Student: The target is an EthD domain-containing protein from Sphingobium: MKKMIVFLKKKKGMSFEDFRDHYENVHVPLCGERIGHLIQDFRRYYPQNLNNLYHGRPDADASYDDGTSYDAIAVYTIKSEEALAELVRIGQDVEFQRLITQDEERFCDRAATREGVADEFTGLGING

The starting binder is a nanobody, with each chain numbered sequentially: EVQLVESGGGLVQAGGSLRLSCVASGITLGLNNIAWYRQPPGNERDWVATIWFDVIVYADSVKGRFTVSRDNAKNTLYLQMNSLEPEDTATYYCWDRRSLIWGQGTLVTVSS

Modelled complex:
Amino acid sequence: MKKMIVFLKKKKGMSFEDFRDHYENVHVPLCGERIGHLIQDFRRYYPQNLNNLYHGRPDADASYDDGTSYDAIAVYTIKSEEALAELVRIGQDVEFQRLITQDEERFCDRAATREGVADEFTGLGING
Amino acid sequence: EVQLVESGGGLVQAGGSLRLSCVASGITLGLNNIAWYRQPPGNERDWVATIWFDVIVYADSVKGRFTVSRDNAKNTLYLQMNSLEPEDTATYYCWDRRSLIWGQGTLVTVSS
């Protein structure tokens, strides 16, 4: 089953807490009313204390952010191929898309937010 | 700045075929979540087909006659229209769901 994945950057000048509260309490329910019955699982992760992987270099900046740092990661699973087709059809409702886009502009940086499809791998990678 | 430019429209006899192109420019958007719409003369815009990642969905009125494809290297979406009928006469637009940007449209006229 394909996973949909979204990397969100918060709106410039917005606190992290306000970003998270809006996403969880406003945006997620807004989308859920229309498409929630098509979604099997929807996980949101809010990264904290991210650091670069490096060790002991005197000239290295551990706090360097090359623009790939994100404020939230969302992963969701569509229930079936039929549900995916319906989701695509709902996405053609221009008025609905305008509604969710307007709300997105209230809490996220849409230009820096990225979405895609992901393959999921599980387990420890050992057989037996 | 995102721009969508349609081309390939023209006059064609019923039963004929046309291939429309939608070229995205300004940024590297990828052609996910892009739709074809059409507006018949004097009517509202009607949805035709959508490509969303690797999923393509068609309106019932065009299934089996129209085919969407894309060329990511050229940042171009195509609409192959076969077995055209006079009721397919319309201005055809592409629309990007993420940016909410419309193209300018390309006119298709199907004569009997």

Tutor: Every structure and binding outcome here is a computed prediction, and none is a measurement.

Student: The first step changes binder Thr50 to Asn and Leu100 to Val. Thr50, in CDR2, touches target Val88 and hydrogen-bonds to Gln92, while Leu100, in CDR3, rests on target Thr101. Does binding improve over the start?

Tutor: No, predicted binding declines sharply, so the starting design stays. No reliable pose emerges to show which mutation is responsible.

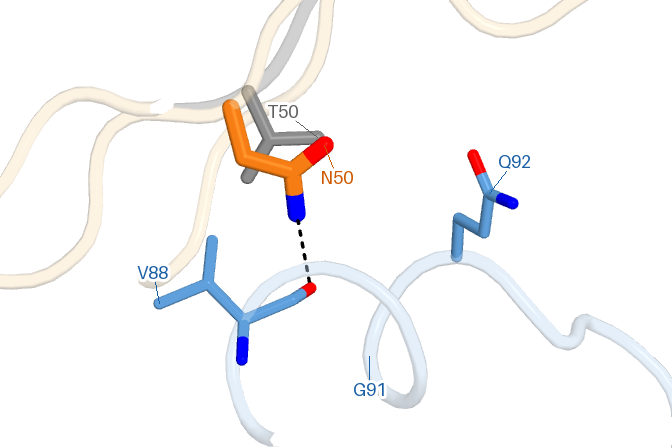
Thr50 to Asn, with the old side chain gray, the new one orange, and target Val88, Gly91 and Gln92 blue. Only one of the repeated predictions is pictured each time, with dashes for its possible hydrogen bonds; the description keeps to bonds found in a majority of the models.

Student: Could Thr50 to Ile, again with Leu100 to Val, cost the binder some grip at those same contacts?

Tutor: Yes, the modelled grip loosens, and the pose is uncertain. Isoleucine keeps threonine's branching without its hydroxyl, but the shorter residue at 100 could be a problem in both steps.

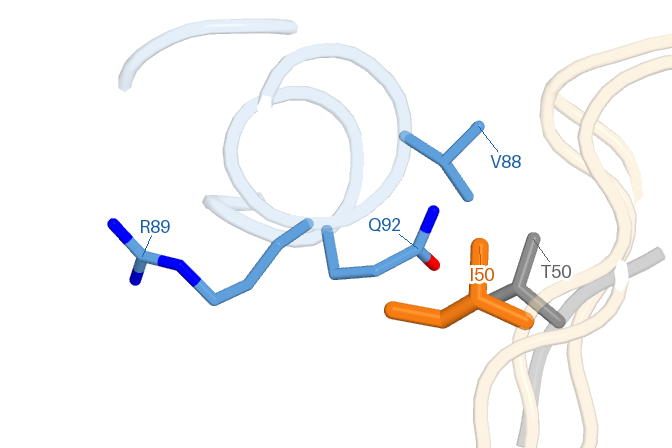
Thr50 to Ile, laid onto the earlier pose beside target Val88, Arg89 and Gln92.

Student: Binder Asn33, in CDR1, hydrogen-bonds to target Glu115. Does Asn33 to Leu, with Leu100 to Glu, weaken the interaction?

Tutor: Yes, it is predicted to weaken greatly, leaving no dependable pose. Leucine's side chain cannot make that bond, and glutamate puts a charge where a nonpolar group sat, so either may hurt.

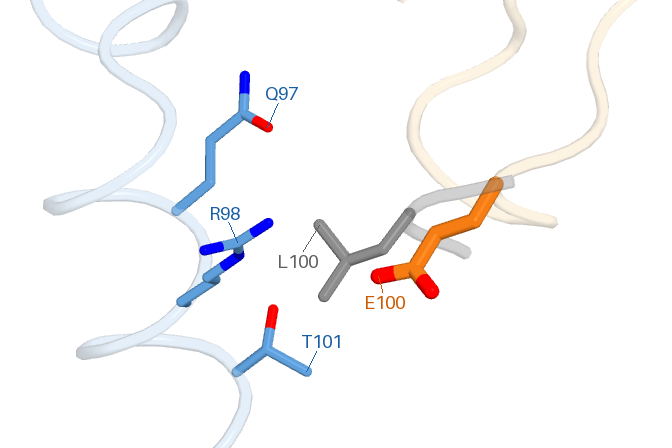
Leu100 to Glu near target Gln97, Arg98 and Thr101.

Student: Binder Arg97, in CDR3, lies against and hydrogen-bonds to target Gln97, and forms a salt bridge with Glu115. What happens with Arg97 to Lys and Leu100 to Gly?

Tutor: Binding likely goes down. The placement is unclear, but since lysine keeps the charge, the cause may be arginine's lost shape or leucine's lost packing.

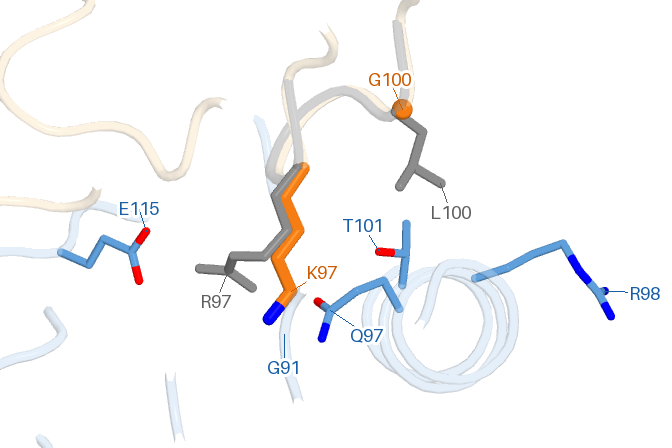
Arg97 to Lys and Leu100 to Gly, laid onto the earlier pose near target Gln97, Thr101 and Glu115.

Student: In CDR2, Trp52 touches target Met4, Leu84, Leu87 and Val88, and Phe53 touches target Met4, Gly116 and Val117. Does Trp52 to Leu with Phe53 to Pro improve binding?

Tutor: No, predicted binding falls steeply, with no trustworthy pose. Removing both aromatics probably uncovers this hydrophobic patch, and proline may also distort the loop.

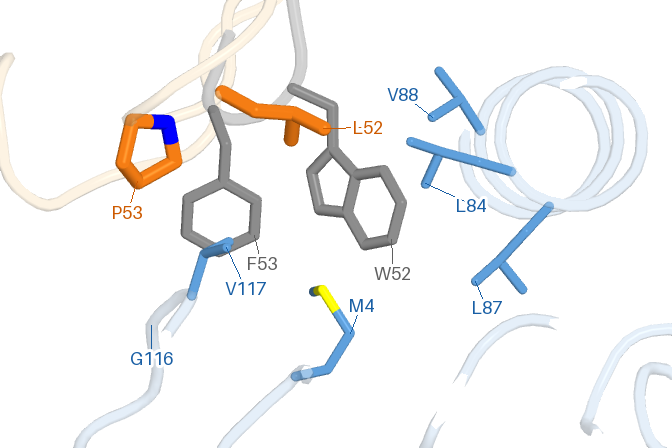
Trp52 to Leu and Phe53 to Pro beside target Met4, Leu84, Leu87 and Val117.

Student: Val55, in CDR2, touches only target Leu84. Could Val55 to Trp cost some grip when paired with Arg97 to Phe, at the position bonded to target Gln97 and Glu115?

Tutor: No, the predicted grip tightens greatly, making this the best design so far. Trp55 spans target Lys2, Met4, Leu84 and Val117, while Phe97 lies against target Gln97 without arginine's polar bonds. Binder Trp47, Trp52 and Trp95 also gain target Arg89, Ile78 and Gln92, respectively. Broader nonpolar packing plausibly explains the gain, though neither mutation is isolated.

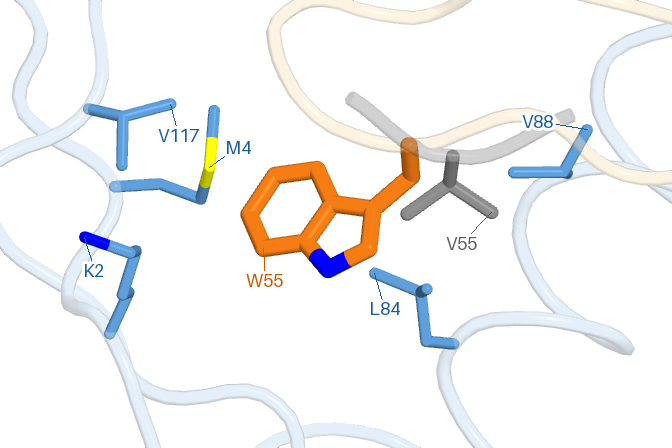
Val55 to Trp among target Lys2, Met4, Leu84 and Val117.

Student: Asp54, in CDR2, only grazes target Lys2 and Val117. Building on that design, does Asp54 to Glu with Phe97 to Trp weaken the interaction?

Tutor: No, the modelled interaction tightens, and both mutations carry forward. The longer Glu54 reaches target Lys2 for packing and a salt bridge, while Trp97 covers target Gly91 as well as Gln97. Extra reach may help at either position.

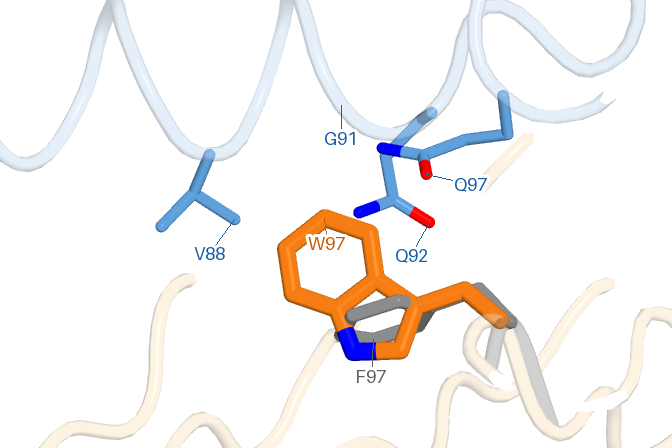
Phe97 to Trp beside target Gly91, Gln92 and Gln97.

Student: What happens with Thr50 to Leu and Glu54 to Met, which replace the partners of target Gln92 and Lys2?

Tutor: Binding likely drops a long way. There is no reliable pose to inspect, but these nonpolar side chains cannot reproduce the hydrogen bond or the salt bridge, and leucine may be too bulky.

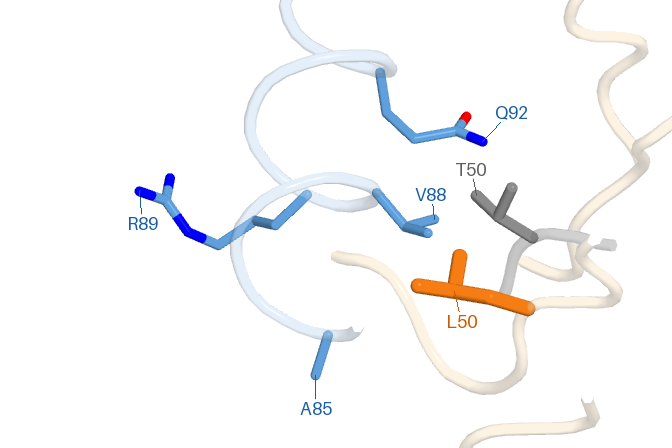
Thr50 to Leu near target Val88, Arg89 and Gln92.

Student: In CDR3, Trp95 touches target Val94 and Gln97. Binder Arg98 forms a salt bridge with target Glu115, and its backbone hydrogen-bonds to Arg110. Does Trp95 to Tyr with Arg98 to Ser improve on the best design so far?

Tutor: No, predicted binding declines. Tyr95 finds no lasting contact, and Ser98 merely brushes target Arg110. Binder Trp97 also loses target Gly91, and Leu100 loses target Gln97, suggesting that the smaller residues unsettle the loop.

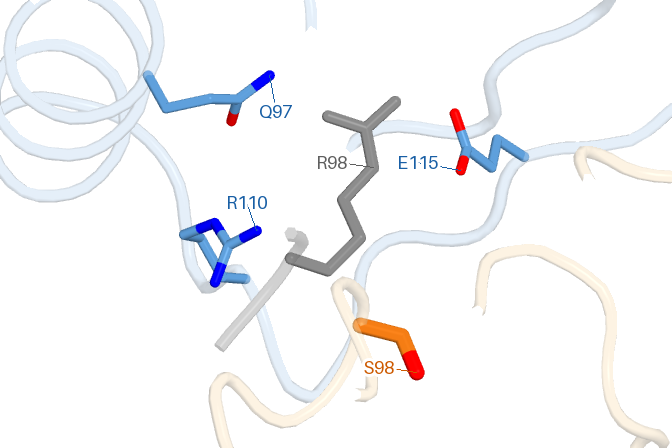
Binder Arg98 to Ser near target Gln97, Arg110 and Glu115.

Student: Binder Trp55 covers the patch around target Met4, and Leu100 now touches target Gln97, Arg98 and Thr101. Could Trp55 to Val with Leu100 to Gln cost some grip?

Tutor: Yes, the computed grip loosens greatly. Val55 retains only target Leu84, and Gln100 hardly reaches target Thr101. Binder Trp52 and Trp95 lose target Ile78 and Val94, respectively, so thinner packing in both loops is the likely cause.

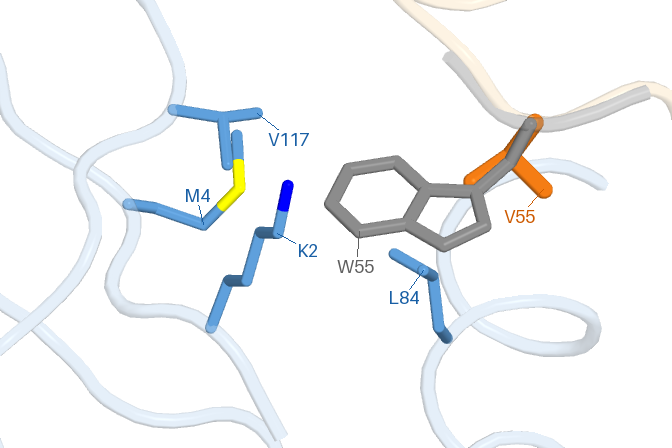
Trp55 to Val beside target Lys2, Met4, Leu84 and Val117.

Student: Does Glu54 to Tyr with Leu100 to Ala, at the contacts with target Lys2 and Thr101, weaken the interaction?

Tutor: Yes, the predicted interaction is much weaker. Tyr54 lies against target Lys2 and Val117 but offers no charge, and Ala100 makes no stable contact. Binder Trp95 loses target Val94, and binder Arg98 loses its salt bridge to target Glu115. New packing between binder Tyr37 and target Gln92 apparently cannot compensate.

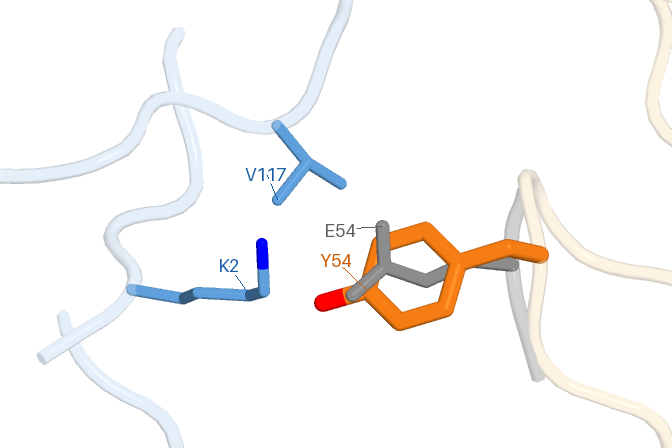
Glu54 to Tyr beside target Lys2 and Val117.

Student: Binder Phe53 rests on target Met4 and the strand from Glu115 to Val117. What happens with Phe53 to Tyr and Leu100 to Tyr?

Tutor: Binding likely falls sharply, although Tyr53 hydrogen-bonds to target Glu115 and binder Tyr37 gains packing against target Gln92. Tyr100 keeps target Gln97 but misses the target's Arg98 and Thr101. That poorer fit may be responsible, as may the cost of taking the new hydroxyl at 53 out of water.

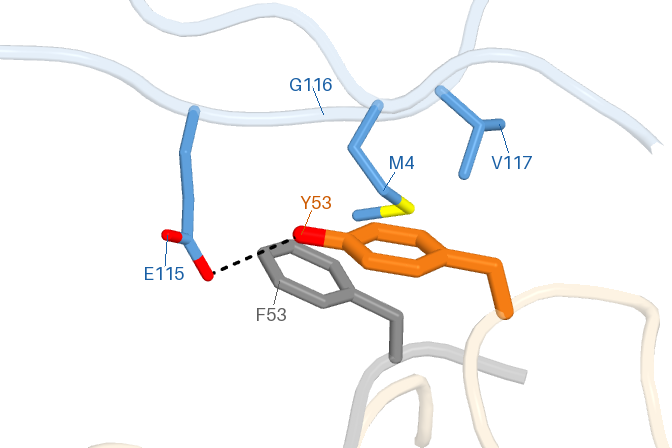
Phe53 to Tyr beside target Met4, Glu115, Gly116 and Val117.

Student: Binder Glu54 and Trp55 both contact target Lys2. Does Glu54 to Ser with Trp55 to Leu improve binding?

Tutor: No, a large decline is predicted, and the pose is unresolved. Losing the charge and the broad ring together probably leaves CDR2 too little to hold on with.

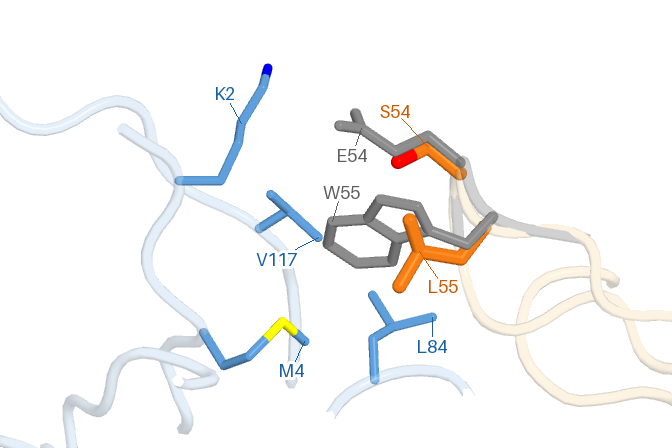
Trp55 to Leu and Glu54 to Ser, laid onto the earlier pose near target Lys2, Met4, Leu84 and Val117.

Student: Val57, in CDR2, touches target Ala85 and Val88, while Trp97 covers target Gly91 and Gln97. Could Val57 to Tyr with Trp97 to Asn cost some grip?

Tutor: Yes, the grip is expected to loosen. Tyr57 keeps the same partners, whereas Asn97 touches and hydrogen-bonds to target Gln97 but loses Gly91. A ring may be worth more here than a polar bond, though Tyr57 could share the blame.

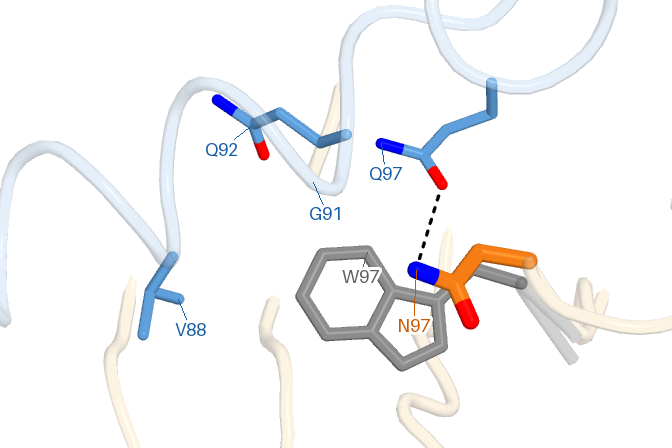
Trp97 to Asn near target Gly91, Gln92 and Gln97.

Student: Back at the pair touching target Lys2, do the conservative mutations Glu54 to Asp and Trp55 to Tyr weaken the interaction?

Tutor: Yes, greatly, according to the prediction. Asp54 holds no steady contact, and Tyr55 keeps target Lys2 and Leu84 but misses Met4 and Val117. Binder Trp52 loses target Ile78 and Leu87, and Trp95 loses target Val94. Similar chemistry seems insufficient without the same reach.

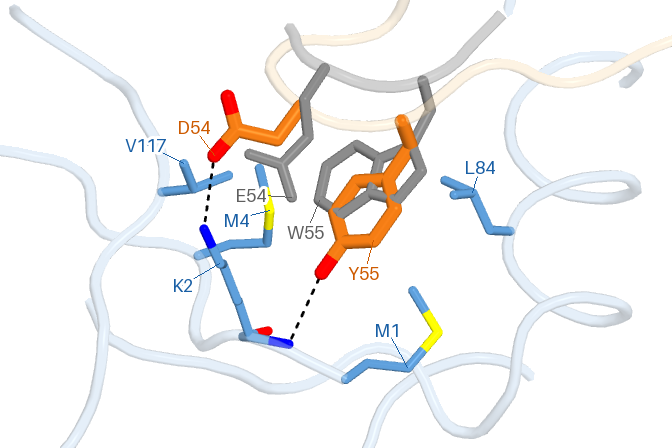
Trp55 to Tyr and Glu54 to Asp near target Lys2, Met4, Leu84 and Val117.

Student: What happens when Phe53 to Tyr and Glu54 to Tyr come together, at the contacts with target Met4 and Lys2?

Tutor: Binding likely goes far down. Tyr53 keeps phenylalanine's partners, and Tyr54 touches target Lys2 and Val117 with no salt bridge. Binder Trp95 and Leu100 lose target Gln97 and Thr101, respectively, so changes in CDR2 may be shifting how CDR3 sits.

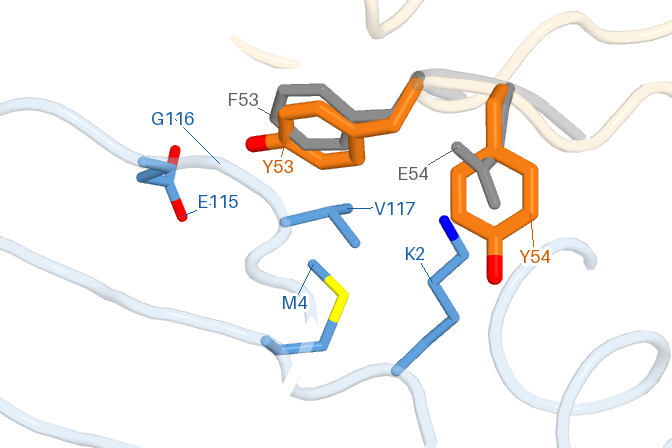
Phe53 to Tyr and Glu54 to Tyr beside target Lys2, Met4, Glu115 and Val117.

Student: Ala35, in CDR1, scarcely reaches target Gln92, and Leu100 lies along the target helix bearing Thr101. Does Ala35 to Ile with Leu100 to Trp improve on the best design so far?

Tutor: Yes, predicted binding improves, and both mutations are kept. Ile35 packs against target Gln92. Trp100 covers target Val94, Gln97, Arg98 and Thr101, hydrogen-bonding to the last. Binder Trp47 gains target Val88, and binder Arg98 gains a salt bridge to target Glu104, though it nears the target's similarly charged Arg110.

The fuller packing seems to outweigh some losses: binder Tyr37 and Thr50 stop hydrogen-bonding to target Gln92, and Trp97 leaves target Gly91.

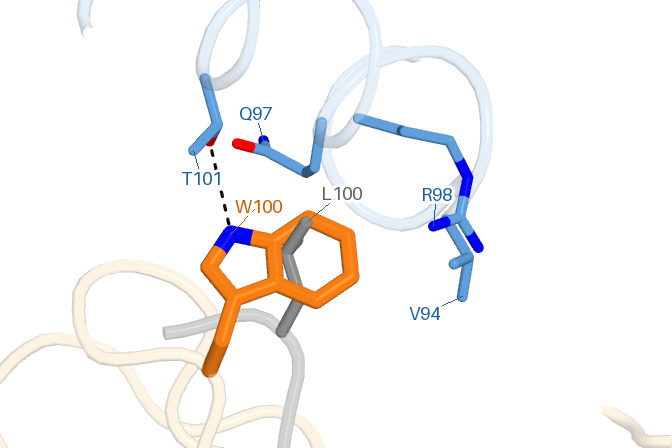
Leu100 to Trp along target Val94, Gln97, Arg98 and Thr101.

Student: Binder Asn33 now just brushes target Glu115, while Trp52 sits against target Met4, Ile78, Leu84 and Leu87. Could Asn33 to Ser with Trp52 to His cost some grip?

Tutor: Yes, the modelled grip loosens severely, with no convincing pose. The smaller, more polar histidine probably suits that hydrophobic patch poorly, though serine's part cannot be separated.

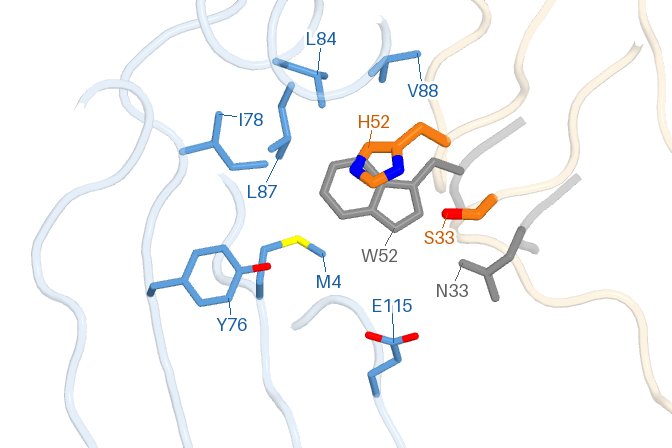
Trp52 to His and Asn33 to Ser near target Met4, Ile78, Leu84, Leu87 and Glu115.

Student: Binder Ile35 touches target Gln92, and binder Arg98 pairs with target Glu104 and Glu115. Does Ile35 to Leu with Arg98 to Thr weaken the interaction?

Tutor: Yes, the predicted loss is large. Leu35 still meets target Gln92, but Thr98 only grazes target Arg110. Binder Trp100 loses target Gln97 and its hydrogen bond to Thr101, and binder Trp102 loses target Val94, although Val57 gains target Ala85. The missing salt bridges are a plausible cause.

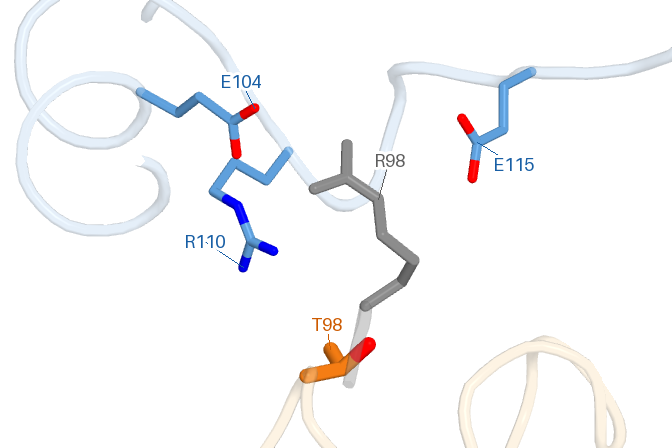
Binder Arg98 to Thr near target Glu104, Arg110 and Glu115.

Student: Which design is best overall?

Tutor: It carries Ala35 to Ile, Asp54 to Glu, Val55 to Trp, Arg97 to Trp and Leu100 to Trp. Its interface is confidently modelled, and it is predicted to bind far better than the start: EVQLVESGGGLVQAGGSLRLSCVASGITLGLNNIIWYRQPPGNERDWVATIWFEWIVYADSVKGRFTVSRDNAKNTLYLQMNSLEPEDTATYYCWDWRSWIWGQGTLVTVSS

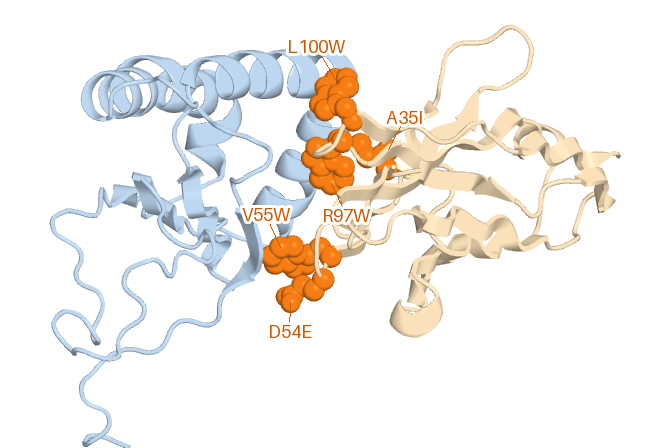
The final complex, with the target pale blue, the binder pale orange and side chains that differ from the start as orange spheres.

Student: What does this target want from a binder?

Tutor: The predictions favor broad aromatic packing, although paired mutations make each position's role an inference. In CDR2, Trp52, Phe53 and Trp55 cover the hydrophobic surface around target Met4, Leu84 and Val117. Glu54 reaches target Lys2, though the final model shows packing there without a salt bridge.

In CDR3, tryptophans at 95, 97 and 100 line the target helix from Val94 to Thr101, while binder Arg98 supplies a long, positive side chain for target Glu104 and Glu115. Compact binder residues Ile35, Thr50 and Val57 join framework Trp47 around target Val88 and Gln92.

The predictions disfavor shrinking the aromatics, removing the charges at binder positions 54 and 98, or replacing Thr50 with Asn, Ile or Leu. They also discourage treating rings as interchangeable, since every variant with tyrosine at 53, 55, 95 or 100 fares worse.